# Side-chain changes in a minibinder directed at a Bacteroides PqqD family protein

This site on a PqqD family protein from Bacteroides posed a mixed chemical problem. A binder had to cover nonpolar valine, isoleucine, methionine and phenylalanine side chains while accommodating nearby amides and charges of both signs.

Target sequence: MKIDFRNIQVKDIEGNNSTVDIAKMLGNAIYQKTADLGELELAQQIYKNGEVELSTNQAERIKEYVRTNFVAVVQIAVNEALSVE

Starting sequence of the 65-residue minibinder: SLSLSEQIERAVSRIRRKAERKGNPAILRKLNIAIALYEPFSDEETGKAIFLEILEKIEEELDSQ

The two are predicted to dock like this:
Amino acid sequence: MKIDFRNIQVKDIEGNNSTVDIAKMLGNAIYQKTADLGELELAQQIYKNGEVELSTNQAERIKEYVRTNFVAVVQIAVNEALSVE
Amino acid sequence: SLSLSEQIERAVSRIRRKAERKGNPAILRKLNIAIALYEPFSDEETGKAIFLEILEKIEEELDSQ
């Protein structure tokens, strides 16, 4: 599944949609916390490029990093971006 | 020299004033989400540097309108 972390769609409580760039924040968070060299490489790709191709397992790991490092409105946005495709 | 925190404060204030003057609520919403996104990383110099870069992009978007 393909996602661009520079273009995440976040909704406010009124339903207004904003395009938000979380790529560098997410890449930095994974880079600092991962114990896995493969995730370190993924973190660098997210940080530098924003757009990445993810396996199902990688998408689940990213949802967990987002759950523990980002505010809820971003968690919802990322879960939606990754949950269907 | 001007700390990253001071640069951030100045950038947020400047973007907010410009967006209010132009009547651009979409930029104000984007700014508020970016501030909320930044909060968990606010104690870290790398987080501050990334946030300042995000603010520069928001200001470029605002200035292009």
């Amino acid at each position: 599944m393909k996602i661009d972390f520079r273009n995440i769609q976040v909704k406010d409580i009124e339903g207004n949609n904003s395009t938000v760039d979380i790529a560098k924040m997410l890449g930095n968070a994974i880079y600092q916390k991962t114990a896995d060299l493969g995730e370190l490489e993924l973190a660098q790709q997210i940080y530098k490029n924003g757009e990445v191709e993810l396996s199902t397992n990688q998408a689940e790991r990213i949802k967990e990093y987002v759950r523990t490092n980002f505010v809820a409105v971003v968690q919802i946005a990322v879960n939606e971006a990754l949950s269907v495709e | 020299s001007l700390s990253l925190s001071e640069q951030i404060e100045r950038a947020v204030s400047r973007i907010r004033r410009k967006a209010e003057r132009k009547g651009n609520p979409a930029i104000l919403r984007k700014l508020n989400i970016a501030i909320a996104l930044y909060e968990p990383f606010s104690d870290e110099e790398t987080g501050k540097a990334i946030f300042l870069e995000i603010l520069e992009k928001i200001e470029e978007e605002l200035d292009s309108q």

All structures, and all effects on binding drawn from them, were computed rather than measured.

In the starting model, binder helix 2 laid I33, L37, Y38 and F41 across the nonpolar surface. The following loop placed E44 beside target N28 and Q32, and helix 3 paired E53 and K57 with target K24 and D21, respectively. Each variant was made from the template, meaning the best design up to that point.

1. I33L, in helix 2, was predicted to impair binding. Leucine rested against target V10 and V20 as isoleucine had, but binder K30 lost its hydrogen bond to the backbone of target T19, and binder F41 lost contact with target A29. The different branching may have shifted how the helix sat.

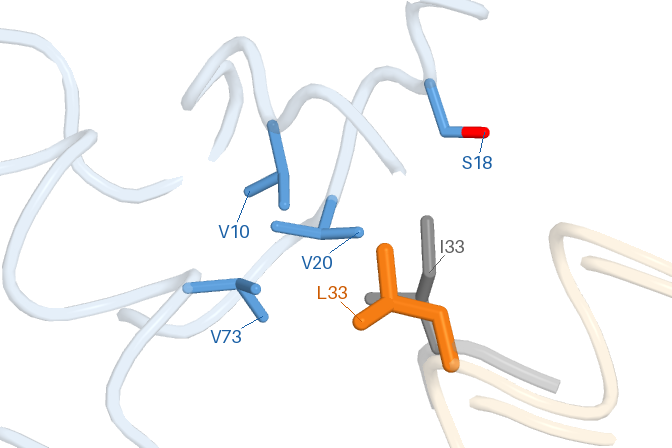
I33L with target V10, S18, V20 and V73, showing the old side chain in gray, the new one in orange and target residues in blue. Dashes in these pictures mark polar contacts in a single prediction; the discussion ignores those that don't recur across predictions.

2. E44Q, in the loop, was computed to be favorable and entered the template. Glutamate had hydrogen-bonded to target N28 and Q32, whereas glutamine kept only the bond to Q32. The contacts alone did not explain the gain, although a neutral amide may cost less to withdraw from water than a carboxylate.

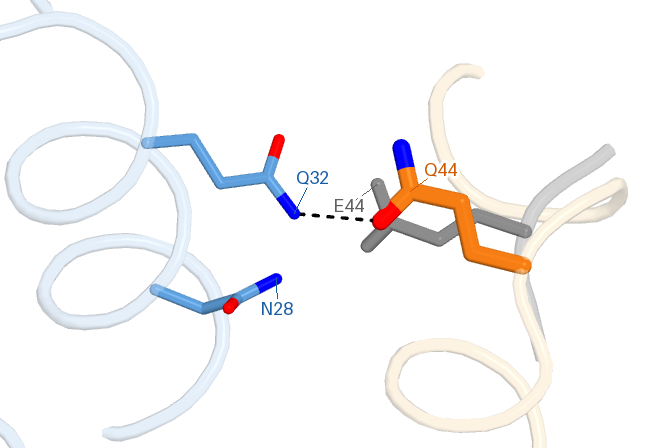
E44Q with target N28 and Q32.

3. I33L, now made alongside Q44, was again predicted to bind worse. Contact with target V10 and V20 persisted, but this time binder I50 parted from target N28 and Y47. Leucine thus seemed to disturb the fit beyond its own position.

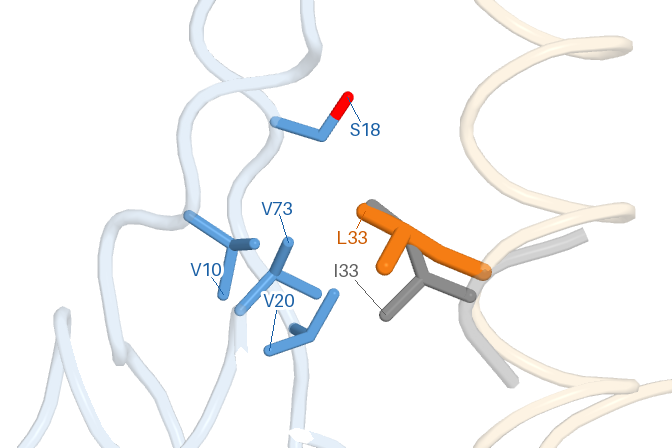
I33L with target V10, S18, V20 and V73.

4. With G47S in helix 3, predicted binding was stronger, and the change was kept. Glycine had only grazed target M25, and serine lightly brushed both M25 and N28. Binder P40 and F41 gained contacts with target V71 and N69, respectively, while binder I50 lost target N28. The benefit may have come from a small repositioning of the binder.

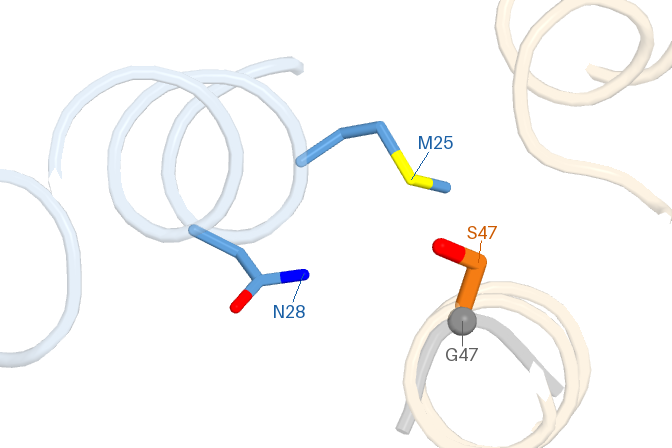
G47S with target M25 and N28.

5. R29E, in helix 2, was computed to be strongly unfavorable. Arginine had lain against target N16, whereas glutamate sat against target D12. Repulsion between the neighboring carboxylates was the likely cause.

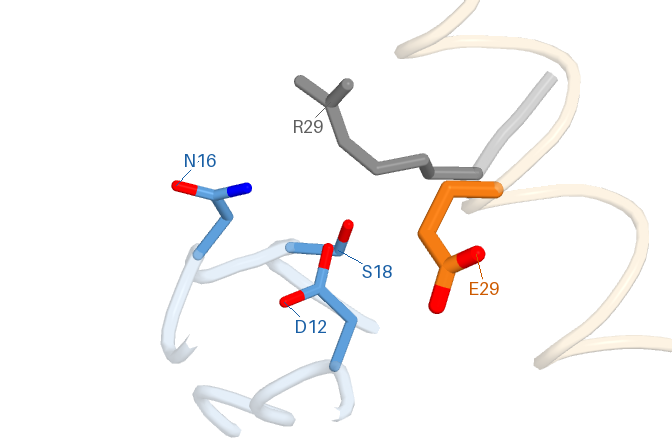
R29E with target D12, N16 and S18.

6. The K30S variant was expected to be a much weaker binder. From helix 2, lysine had donated a hydrogen bond to the backbone of target T19, in a strand. Serine, apparently too short to span that distance, made only glancing contact with target S18.

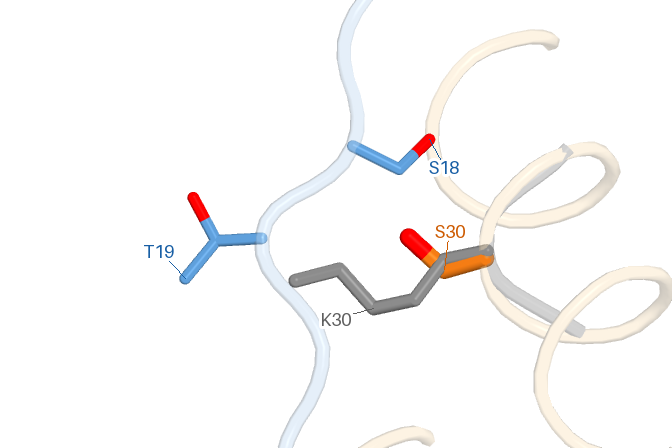
K30S with target S18 and T19.

7. Q44Y was predicted to impair binding. The loop's hydrogen bond to target Q32 disappeared, and tyrosine found no lasting partner, although binder I50 regained target N28. The rigid ring probably could not place its hydroxyl where the amide had been.

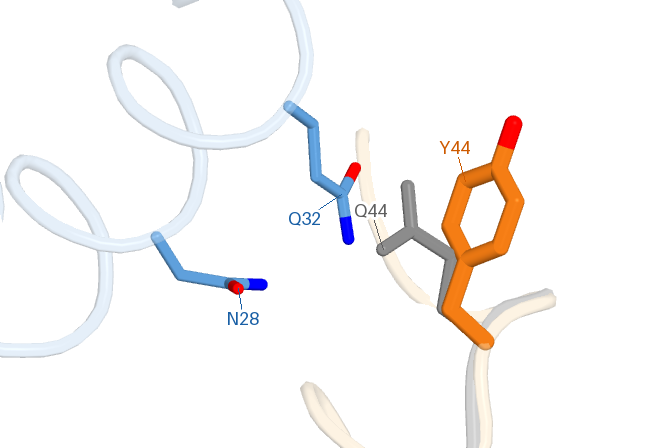
Q44Y with target N28 and Q32.

8. For K57Y, in helix 3, predicted binding was weaker. Lysine had formed a salt bridge with target D21, while the uncharged tyrosine made no stable contact, and binder P40 also separated from target V71. Loss of the charge pair was the simplest explanation.

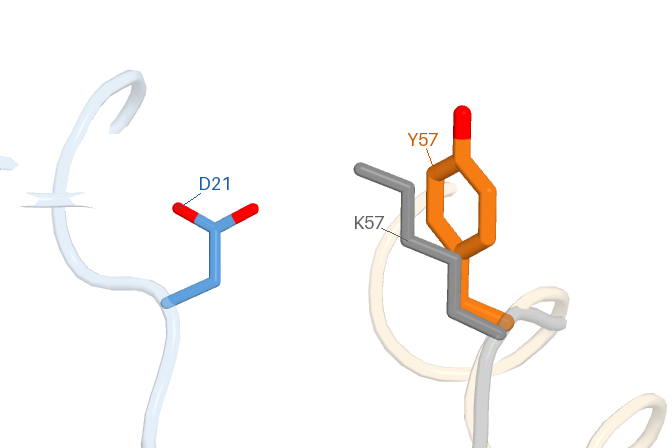
K57Y with target D21.

9. L37I/T46I was predicted to improve binding and became the template. In helix 2, leucine 37 had contacted target I22, M25 and F70; isoleucine gave up M25 but added V20 and V74. In helix 3, isoleucine 46 settled against target N28, which threonine had scarcely reached. Binder P40 lost target V71. Fuller packing plausibly produced the gain, but neither change was tested alone.

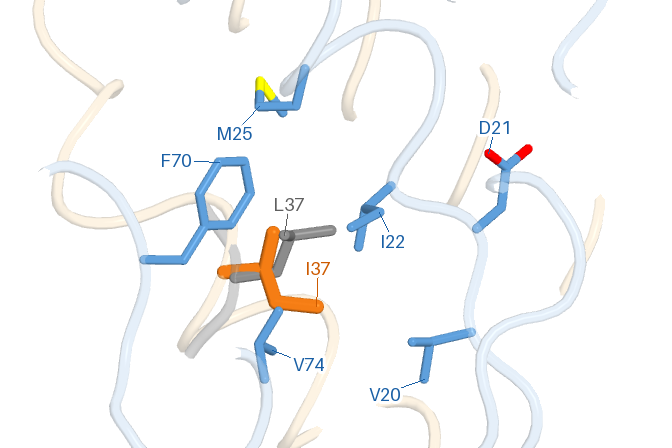
L37I with target V20, D21, I22, M25, F70 and V74.

10. K57R left predicted binding essentially unchanged, so the template kept lysine. Arginine preserved the salt bridge with target D21. Taken with the tyrosine variant, this suggested that the positive charge mattered more than which side chain carried it.

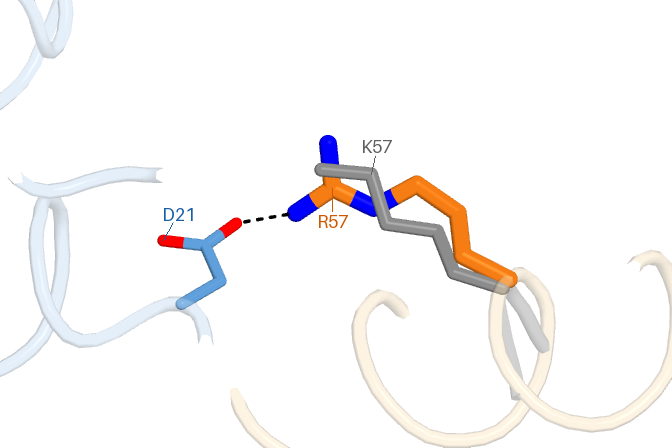
K57R with target D21.

11. E53Y, in helix 3, was computed to be roughly neutral and was not adopted. Tyrosine lay against target K24 in place of glutamate's salt bridge to it, and binder I37 lost target I22. Contact between the ring and the lysine side chain may have made up for the missing charge pair.

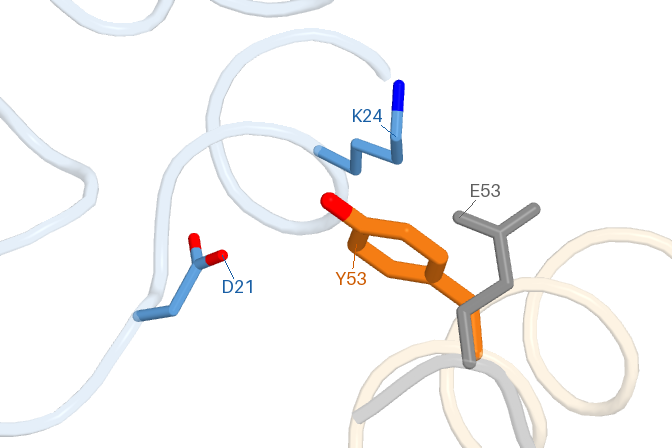
E53Y with target D21 and K24.

12. The F41V/S47M variant was predicted to bind far worse. Valine in helix 2 kept target M25 and F70 but lost phenylalanine's reach to A29 and N69. Methionine in helix 3 pressed against target M25, N28 and A29, where serine had made little contact. Binder R29, K30 and I33 lost their links to target N16, T19 and V10, respectively, while binder I37 gained target V10 and binder Y38 hydrogen-bonded to the backbone of target D21. The redistributed bulk may have tilted helix 2, but the effects of the two changes could not be separated.

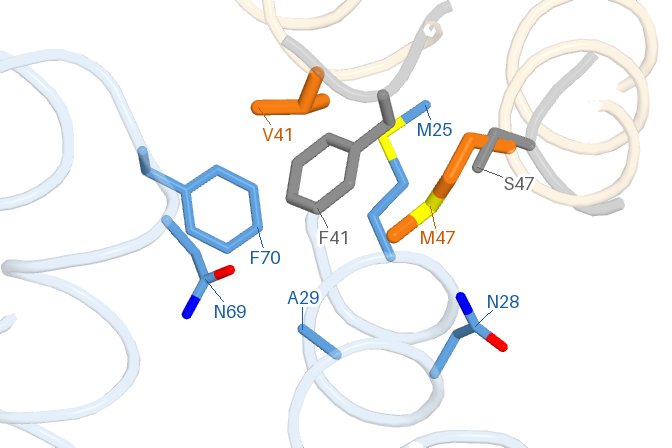
F41V/S47M with target M25, N28, A29, N69 and F70.

13. I33H was computed to be unfavorable. Histidine still touched target V10 and V20, and binder S47 gained firmer contact with target M25, so no lost contact accounted for the result. A polar, flat ring was presumably a poorer match for the valines than isoleucine.

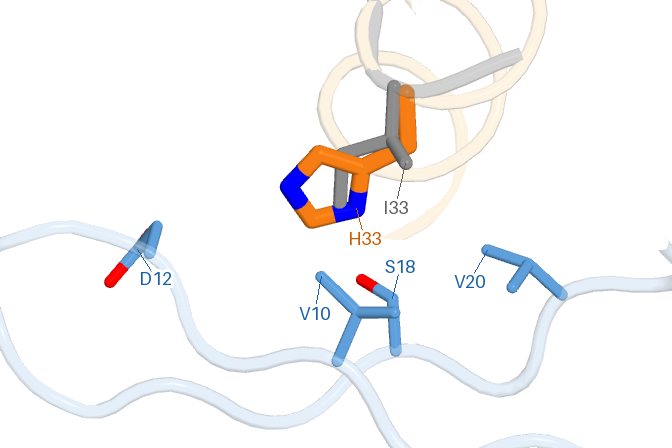
I33H with target V10, D12, S18 and V20.

14. Q44Y, repeated on the template carrying I37 and I46, was again expected to give a weaker binder. As before, the hydrogen bond to target Q32 was lost and tyrosine formed nothing durable in its place.

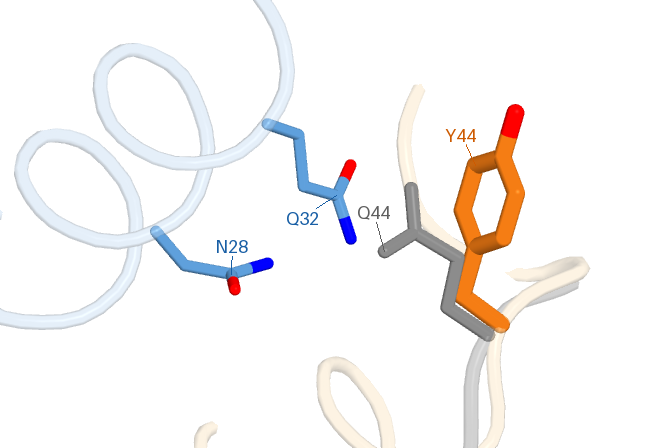
Q44Y with target N28 and Q32.

15. With I54K in helix 3, predicted binding was much weaker. Isoleucine had hardly met target D21, whereas lysine lay against it and formed a salt bridge. However, binder K30 lost its hydrogen bond to the backbone of target T19. That loss, perhaps with the cost of putting a charge in a nonpolar position, may have outweighed the new pairing.

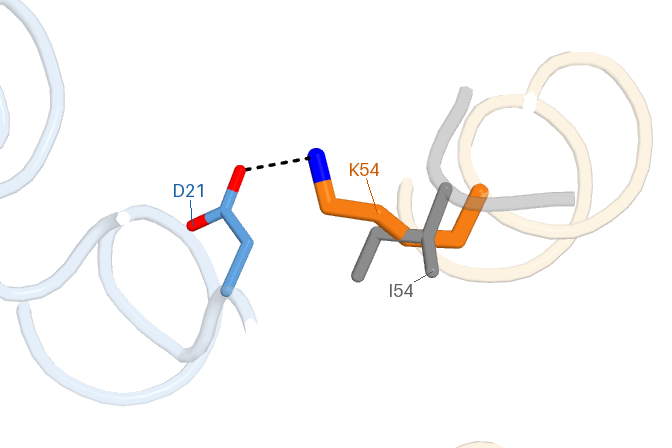
I54K with target D21.

16. F51Y, in helix 3, was predicted to impair binding severely. Both rings only skimmed target M25. Elsewhere, binder I37 and F41 lost target I22 and A29, respectively, while binder Y38 bonded to the backbone of target D21 and binder S47 and E53 gained packing against target M25 and K24. The added hydroxyl may have upset the binder's own helix packing, although the contacts did not establish this.

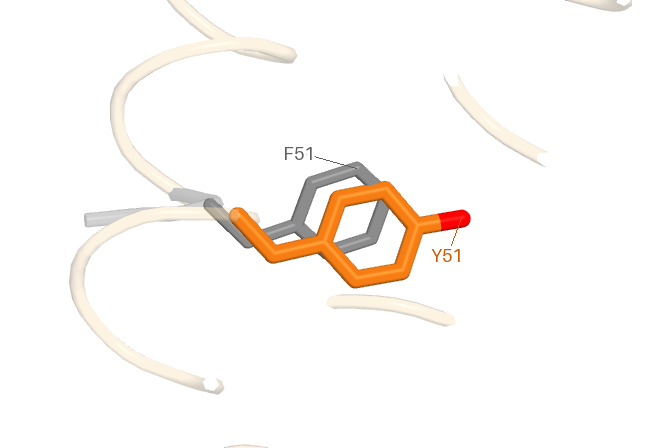
F51Y, with no target residue near enough to be drawn.

The best design overall was variant 9, which carried L37I/E44Q/T46I/G47S and was predicted to bind far better than the starting design. Its interface was modelled with confidence.

Final sequence: SLSLSEQIERAVSRIRRKAERKGNPAILRKLNIAIAIYEPFSDQEISKAIFLEILEKIEEELDSQ

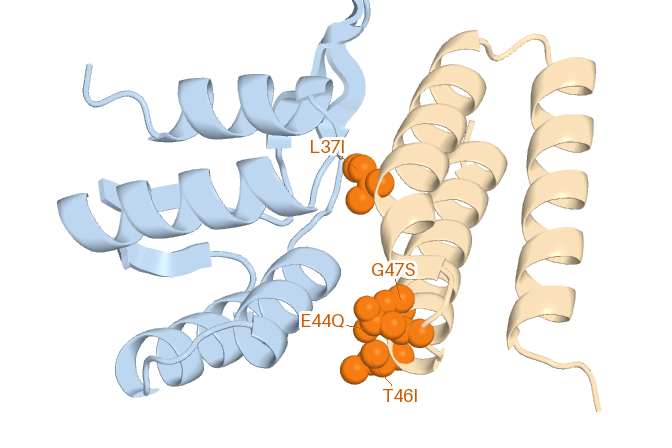
The final complex, with the target in pale blue, the binder in pale orange and side chains that differ from the start as orange spheres.

Overall, the predictions favored a closely fitted nonpolar center. Binder I33 covered target V10 and V20, binder I37 reached target V20, I22, F70 and V74, and binder Y38, F41 and I50 gathered around target M25. Isoleucine was preferred to leucine or histidine at position 33, and isoleucines at 37 and 46 were favored as a pair. Serine was preferred to glycine at 47.

Around this center, the predictions favored a long hydrogen-bond donor at binder position 30 for the backbone of target T19, a neutral amide at 44 for target Q32, and lysine or arginine at 57 for target D21. Position 53 accepted either glutamate or tyrosine beside target K24. They argued against an acid at 29 near target D12, tyrosine at 44, 51 or 57, lysine at 54, and the combination of a smaller residue at 41 with a larger one at 47. Even binder F51 and I54, which had little contact with the target, were predicted to be better left nonpolar.